# Side-chain swaps in a nanobody modelled against a LuxR-type domain

The starting design was a 121-residue nanobody (VHH), modelled with its three binding loops and part of its framework against an HTH luxR-type domain-containing protein from Actinomycetota. Nothing here was measured: all structures and outcomes were computed.

Target sequence: MLERGVPHPTSSQRQQEIRKAFDALTPRQREICALISEGLINEEIANQLTVEPASVKRAVTRILATLGLRNRTQIAIGWFKAGM

Starting design: QVQLQESGGGLVQAGGSLRLSCAASGRISSFPILGWYRQAPGKERELVATISFFGFTNYADSVRGRFTIARDNAKNTVYLQMNSLNPEDTAVYYCNAERPSGYSDGSEHYWGQGTQVTVSS

The two are predicted to dock like this:
């Protein structure tokens, strides 16, 4: 039985919707999302990208704003759901 | 450049249900959070519920468990199902589209004109 008033997409359609949201990010921002999803903290990400941890913190803030997310856990959840 | 059009408000008896709808148009892709706020006479506008493009929801404590927000991304429409209504839910309900602030800019909001919900005892 369908939910009243709101259809639910298939898991493949849901995955594609989530992938499109990540396409709004720059390649660098997507790289940071991938590292977050691997469990790295900002200092580890900064080391890998040869930047300061403060720069990673600012990038995460912009990623969250662009995707409409509240925290980095939601980034990781979305990344996994996109099948990346 | 976002336009929001609410519908579904009206008069309902306490314990009843009502469903609000809001159709969003324009540059909606830049506004990943849709939601509902309300303003009762003599009170400040307050958050009721939000939903992100990814489907993450947030609810005010006063409505949690009674109200459900949902969105249809293909139609750019957000819904608020309101159950177990009581007179304290009486307010003008506003649809909202939000672009959260990044580092250098404040957050951006667009508002509908509002729809009256009145719950009689």
């Amino acid at each position: 039985m369908l939910e009243r008033g709101v259809p639910h997409p298939t898991s493949s359609q849901r995955q594609q919707e989530i992938r499109k949201a990540f396409d709004a990010l720059t390649p660098r921002q997507r790289e940071i999302c991938a590292l977050i999803s691997e469990g790295l903290i900002n200092e580890e990400i900064a080391n890998q990208l040869t930047v300061e941890p403060a720069s990673v913190k600012r990038a995460v803030t912009r990623i969250l704003a662009t995707l409409g997310l509240r925290n980095r856990t939601q980034i990781a959840i979305g990344w996994f759901k996109a099948g990346m | 450049q976002v336009q929001l059009q609410e519908s579904g408000g009206g008069l309902v008896q306490a314990g009843g249900s009502l469903r609000l709808s809001c159709a969003a148009s324009g540059r909606i892709s830049s506004f990943p959070i849709l939601g509902w706020y309300r303003q009762a006479p003599g009170k400040e506008r307050e958050l009721v519920a939000t939903i992100s493009f990814f489907g993450f929801t947030n609810y005010a404590d006063s409505v949690r468990g009674r109200f459900t927000i949902a969105r249809d991304n293909a139609k750019n429409t957000v819904y608020l199902q309101m159950n177990s209504l009581n007179p304290e839910d009486t307010a003008v309900y506003y649809c909202n589209a939000e672009r959260p602030s990044g580092y250098s800019d404040g957050s951006e909001h667009y508002w509908g004109q509002g729809t009256q919900v009145t719950v009689s005892s």

Numbering runs sequentially along each chain and follows no antibody scheme. In CDR2, Phe54 lay among the target's Ile18, Ala21, Phe22, Leu67, Leu69 and Gly78, and its backbone hydrogen-bonded to Arg14. Beside it, Phe53 rested on target Ala21, and Phe56 on Leu69, Gln74 and Ile77. In CDR1, Pro32 met target Leu67 and Gly68, and Ile33 also met Gly68. Pro100 of CDR3 sat against target Ala65, while framework residues Arg19, Ala70 and Asp72 lined the target's loop from Gly5 to Pro7. Each mutant was built on, and compared with, the best design so far, called the working design.

Mutant 1. Computationally, the binder carrying F53W, N58K and Y103S bound less favorably than the starting design. Phe53 had rested on target Ala21, while Asn58 (CDR2) and Tyr103 (CDR3) had only grazed target Arg70 and Arg62, respectively. The mutant could not be placed reliably. A lysine near Arg70 might have been repelled, but the swaps were not separable here, and none was kept.

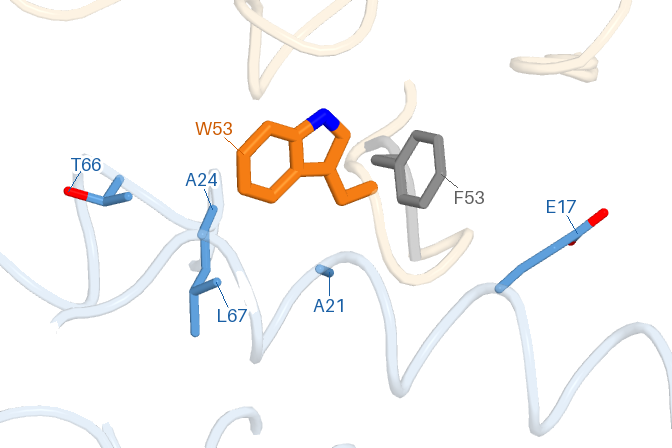
F53W near target Glu17, Ala21 and Leu67, with the old side chain gray, the new one orange and target residues blue. Here and below, any dashes link polar atoms that lie close in one sampled model; the description keeps to bonds found in a majority of the models.

Mutant 2. F54M was expected to weaken binding and was not retained. Methionine is hydrophobic but more flexible than phenylalanine, and in this background it may have anchored CDR2 less firmly around target Ile18, Phe22 and Leu69. No dependable pose emerged to test that idea.

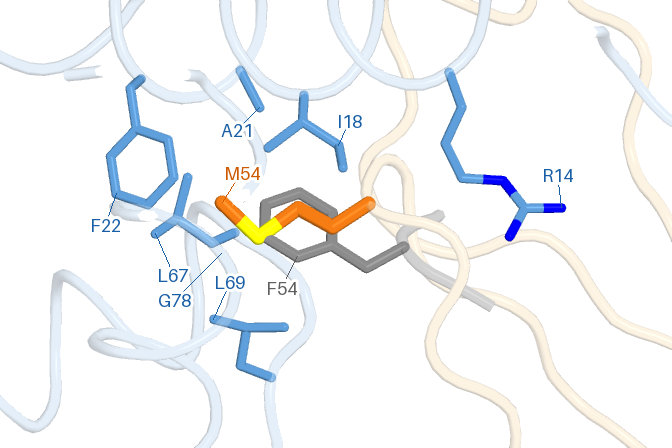
F54M among target Ile18, Phe22, Leu67 and Leu69.

Mutant 3. With G102A included, the binder was predicted to underperform the working design, and the swap was dropped. Gly102 in CDR3 had made only glancing contact with target Ala65, and the mutant's placement was uncertain. Alanine restricts backbone angles more than glycine, but the contacts did not explain the loss.

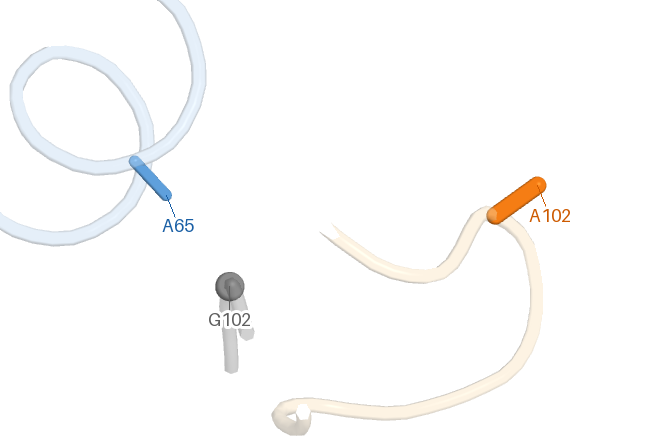
G102A near target Ala65, with the mutant laid onto the earlier design's pose.

Mutant 4. Together, G55T, F56L and N58F greatly weakened predicted affinity and were discarded. Within CDR2, Gly55 had skimmed target Arg14 and Asn58 had skimmed Arg70, whereas Phe56 had covered Leu69, Gln74 and Ile77. No reliable pose remained. The smaller leucine may have covered that patch poorly, or threonine may have strained the loop.

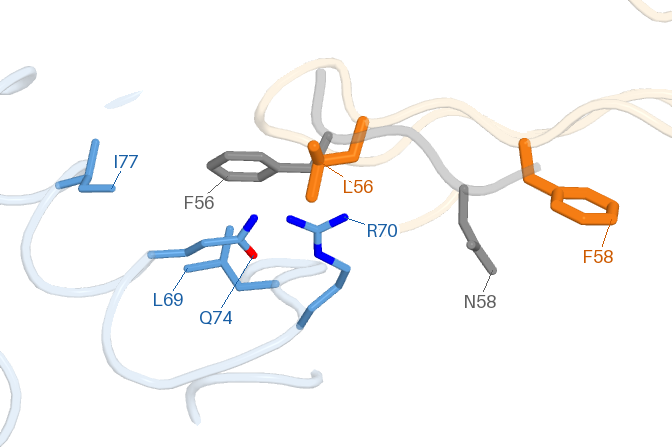
F56L and N58F beside target Leu69, Arg70, Gln74 and Ile77.

Mutant 5. With Y103S alone, the modelled interaction suffered, so Tyr103 stayed. This CDR3 ring had hardly reached target Arg62, and the serine mutant had no well-defined placement, leaving the cause unclear. The swap could therefore have contributed to the loss in mutant 1.

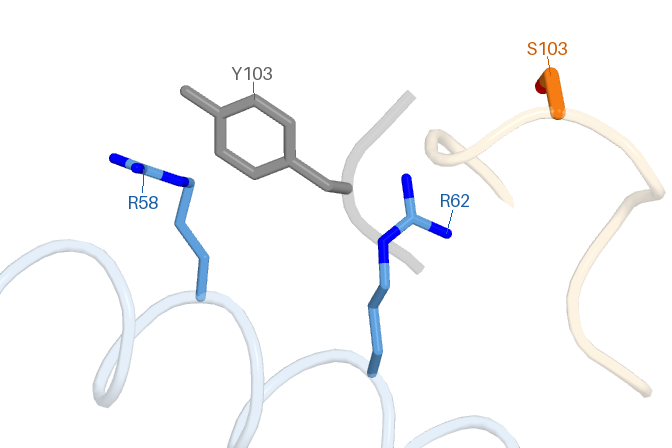
Y103S near target Arg58 and Arg62, overlaid on the earlier design's pose.

Mutant 6. The binder carrying S101R was computed to bind less well than the working design and was set aside. Ser101 in CDR3 had lightly brushed target Ala65, and the mutant's position was unresolved. Added positive charge may have suited this arginine-bearing face poorly, although no contact showed it.

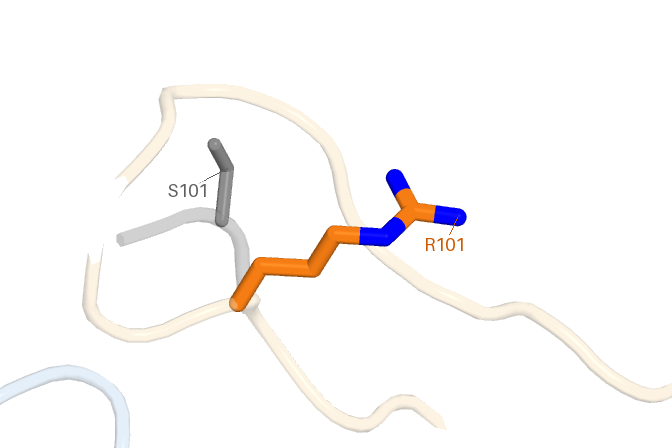
S101R overlaid on the earlier design's pose, with no target residue close enough to draw.

Mutant 7. The combination of S52A, F54N and G102P was expected to weaken binding severely and was not kept. Ser52 (CDR2) and Gly102 had only grazed target Gly68 and Ala65, and the mutant gave no trustworthy pose. Polar asparagine was a plausible mismatch for the hydrophobic site around residue 54, though proline could also have distorted CDR3.

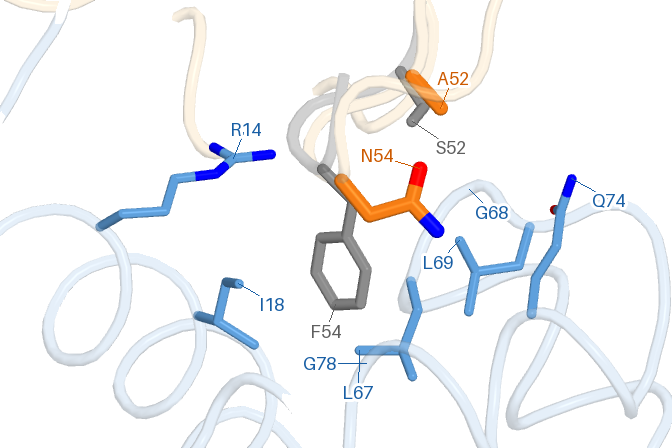
F54N and S52A near target Ile18, Leu67, Gly68 and Leu69, overlaid on the earlier design's pose.

Mutant 8. With F54S, P100W and S101I included, the binder was predicted to fall far behind the working design, which again stood. Serine removed the ring from the hydrophobic site, while both CDR3 swaps added bulk where Pro100 and Ser101 had faced target Ala65. Either change could have been costly, and no clear pose was available to distinguish them.

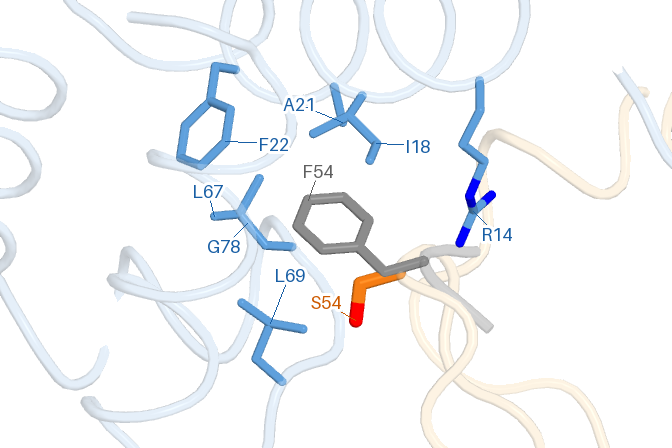
F54S among target Ile18, Phe22, Leu67 and Leu69, overlaid on the earlier design's pose.

Mutant 9. Jointly, F31N, P32Y and F54V improved predicted affinity, and this mutant became the working design. The binder shifted on the target. In CDR1, Phe31 had lacked a steady contact, but Asn31 hydrogen-bonded to the backbone of target Ala65 and rested on Thr66. Tyr32 gave up proline's contacts with Leu67 and Gly68, and Val54 kept only Ile18 from the hydrophobic site. Meanwhile, the unchanged Glu98 in CDR3 formed a salt bridge with target Arg70. The new polar contacts may have outweighed the lost packing, but no single swap could be credited.

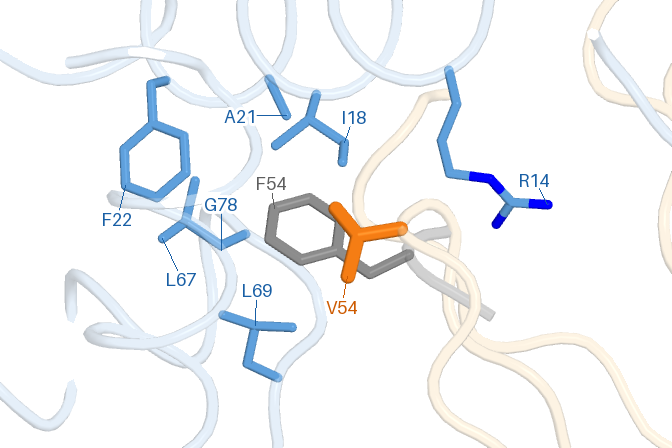
F54V among target Ile18, Phe22, Leu67 and Leu69.

Mutant 10. With I33S, S52F and S101T, the modelled interaction suffered badly, and the swaps were dropped. Ile33 had lain against target Gly68 and Arg70, Ser52 had skimmed Gly68 and Leu69, and Ser101 had skimmed Ala65. The mutant could not be positioned with confidence. Serine may have removed useful packing, or phenylalanine may have crowded the target loop.

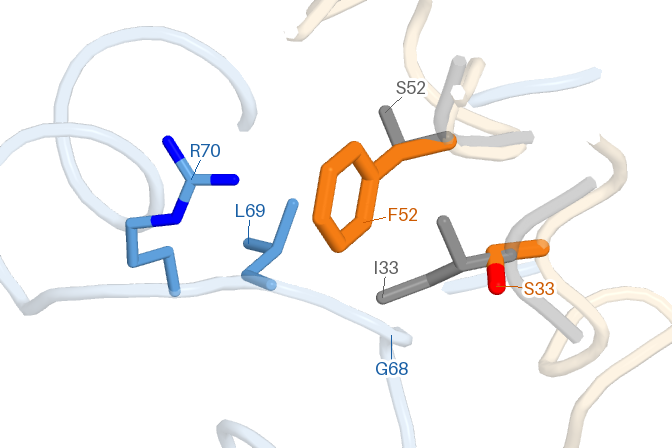
S52F and I33S beside target Gly68, Leu69 and Arg70.

Mutant 11. Computationally, the binder carrying Y103H bound comparably to the working design, which was left unchanged. His103 lost tyrosine's faint contact with target Arg62, while framework Tyr79 came to rest on target Val6. Direct contact from position 103 thus seemed to matter little in this pose.

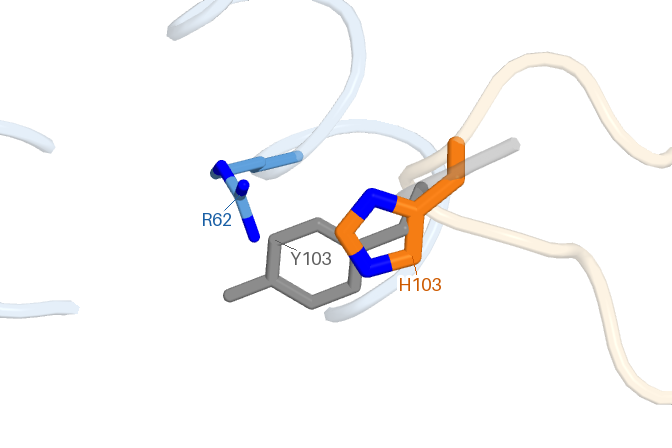
Y103H near target Arg62.

Mutant 12. V54M was expected to improve binding greatly and was carried forward. Where valine had reached only target Ile18, methionine also reached Phe22, Leu67 and Leu69, and the backbone hydrogen bond to Arg14 returned. The longer side chain probably filled the site better, outweighing the loss of Asn31's hydrogen bond to target Ala65. Methionine had fared worse in mutant 2, but there it replaced phenylalanine and was paired with the original CDR1, so both the comparison and the background differed.

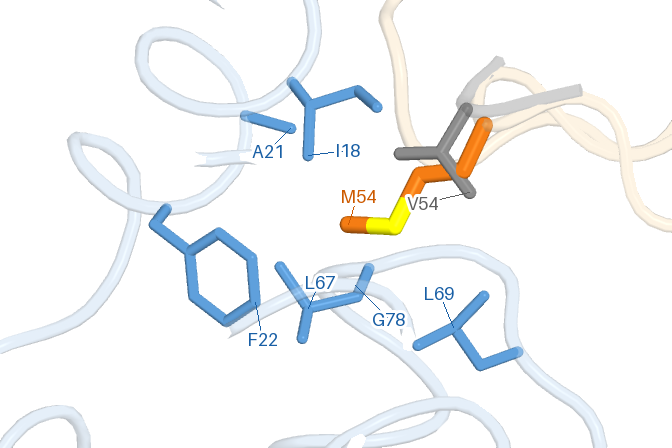
V54M among target Ile18, Phe22, Leu67 and Leu69.

Mutant 13. With E98I included, the binder was predicted to underperform the working design by a wide margin, so Glu98 was retained. Isoleucine could not form the salt bridge with target Arg70 and found no steady contact of its own. Binder Ile33 also lost Arg70, and framework Arg19 and Ala70 lost target Gly5 and Val6. The charge pair thus appeared to steady the wider interface.

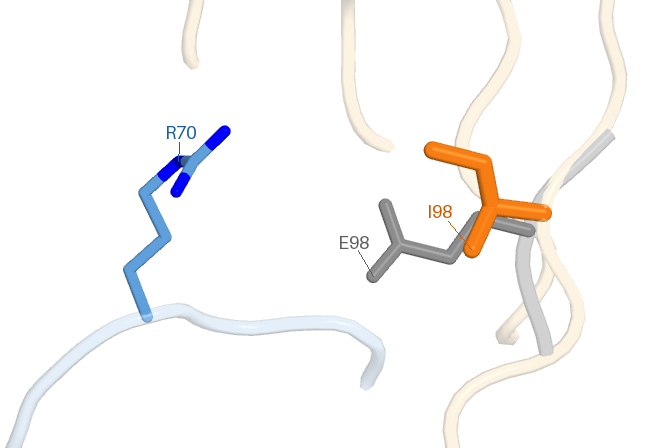
E98I beside target Arg70.

Mutant 14. In combination, N31K, T50I and S52N sharply weakened predicted affinity and were discarded. Lys31 still rested on target Thr66, Ile50 in CDR2 grazed Arg70 as threonine had, and Asn52 gained a hydrogen bond to the Gly68 backbone. The framework picked up contacts with target Arg4, Val6 and Glu17. However, Ile33 lost target Arg70, Met54 lost its hydrogen bond to Arg14, and Asp72 left Pro7, suggesting a less favorable seating overall.

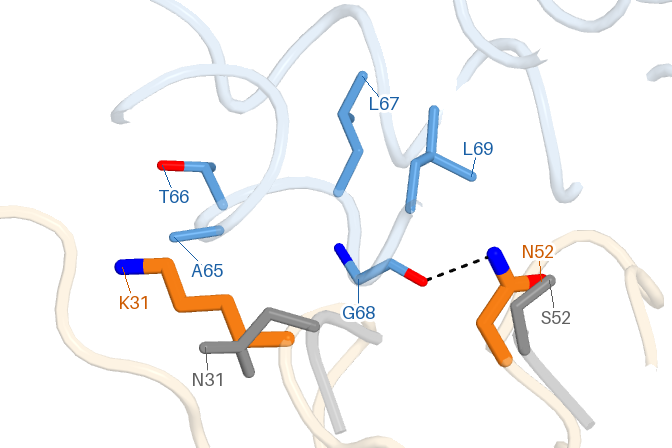
N31K and S52N along the target stretch from Ala65 to Leu69.

Mutant 15. With S52N alone, the modelled interaction suffered, and Ser52 stayed. Asn52 again hydrogen-bonded to the backbone of target Gly68, which serine had merely brushed, and Asn31 regained its bond to Ala65, while Asp72 lost target Pro7. These contacts did not readily explain the decline. Burying a larger polar group may have cost more than the new bonds returned.

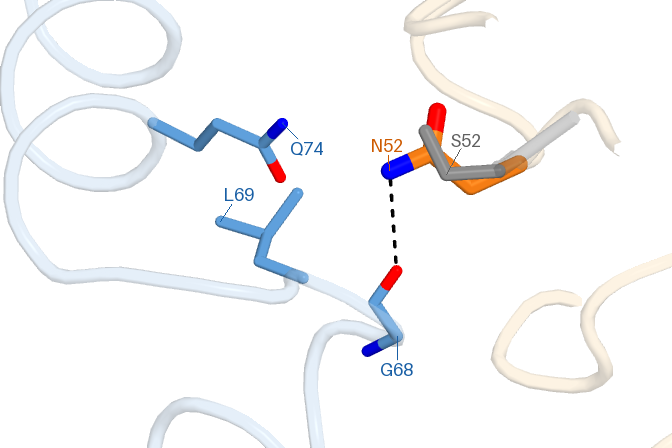
S52N near target Gly68, Leu69 and Gln74.

Mutant 16. The binder carrying N58E was computed to bind more favorably and became the working design. Asn58 had held no steady contact in this pose, whereas Glu58 formed a salt bridge with target Arg70, and framework Asn73 settled against target Glu17. Glutamate's reach and negative charge probably let CDR2 engage the arginine already held by Glu98. This fitted the losses with lysine and phenylalanine at position 58, although neither had been tested alone.

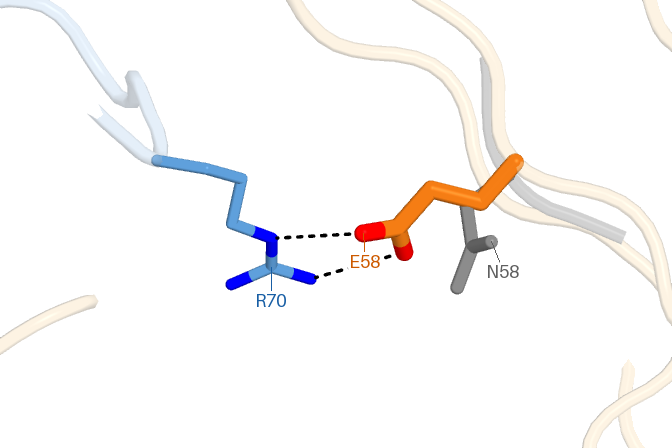
N58E beside target Arg70.

Mutant 17. G102A was expected to leave binding essentially as it was and was not adopted. Glycine had skimmed target Thr61, Arg62 and Ala65, and alanine's methyl group now rested on Arg62 without evident benefit. The same swap had been unfavorable in mutant 3, so its effect apparently depended on the background.

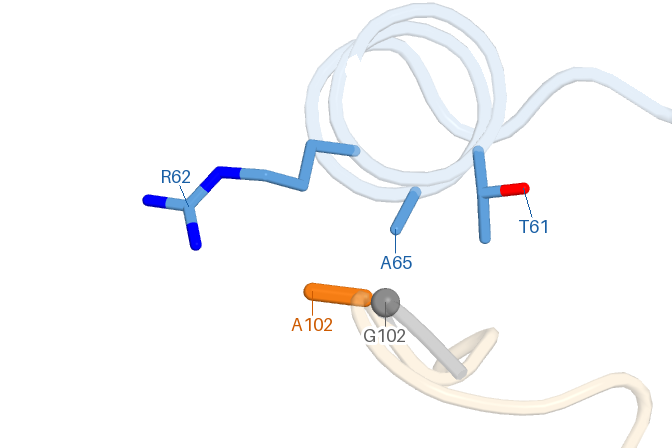
G102A near target Thr61, Arg62 and Ala65.

The best design overall was mutant 16, which differed from the start by F31N, P32Y, F54M and N58E. It had a confidently modelled interface and was predicted to bind far better than the starting design.

Final design: QVQLQESGGGLVQAGGSLRLSCAASGRISSNYILGWYRQAPGKERELVATISFMGFTEYADSVRGRFTIARDNAKNTVYLQMNSLNPEDTAVYYCNAERPSGYSDGSEHYWGQGTQVTVSS

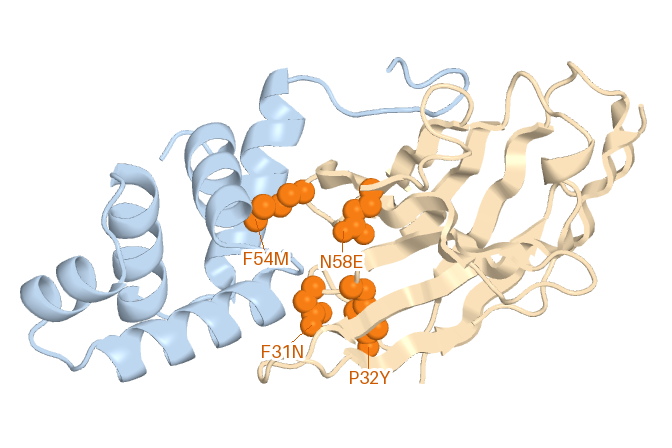
The whole final complex, with the target pale blue, the binder pale orange and the side chains that differ from the start as orange spheres.

For this target, the predictions favored hydrophobic packing from CDR2 combined with acidic side chains around target Arg70. Position 54 called for a hydrophobic residue long enough to reach target Ile18, Phe22, Leu67 and Leu69, and methionine served far better than valine. Glutamates at positions 58 and 98, each supported by a single-swap mutant, paired with Arg70.

Other contacts in the final model were less directly tested. Phe53 lay on target Glu17 and Ala21, Phe56 on Leu69, Gln74 and Ile77, and Ile33 on Gly68 and Arg70. Asn31 and Pro100 met target Thr66 and Ala65, while framework Arg19 and Asn73 hydrogen-bonded to the Gly5 backbone and Glu17.

The predictions argued against removing the charge at position 98 or enlarging Ser52 and, less directly, against small polar residues at position 54. Swaps at positions 101 to 103 brought no gain. An added hydrogen bond alone was no guarantee of better predicted binding, and the clearest single-swap gains came from filling the hydrophobic site and complementing the charge of Arg70.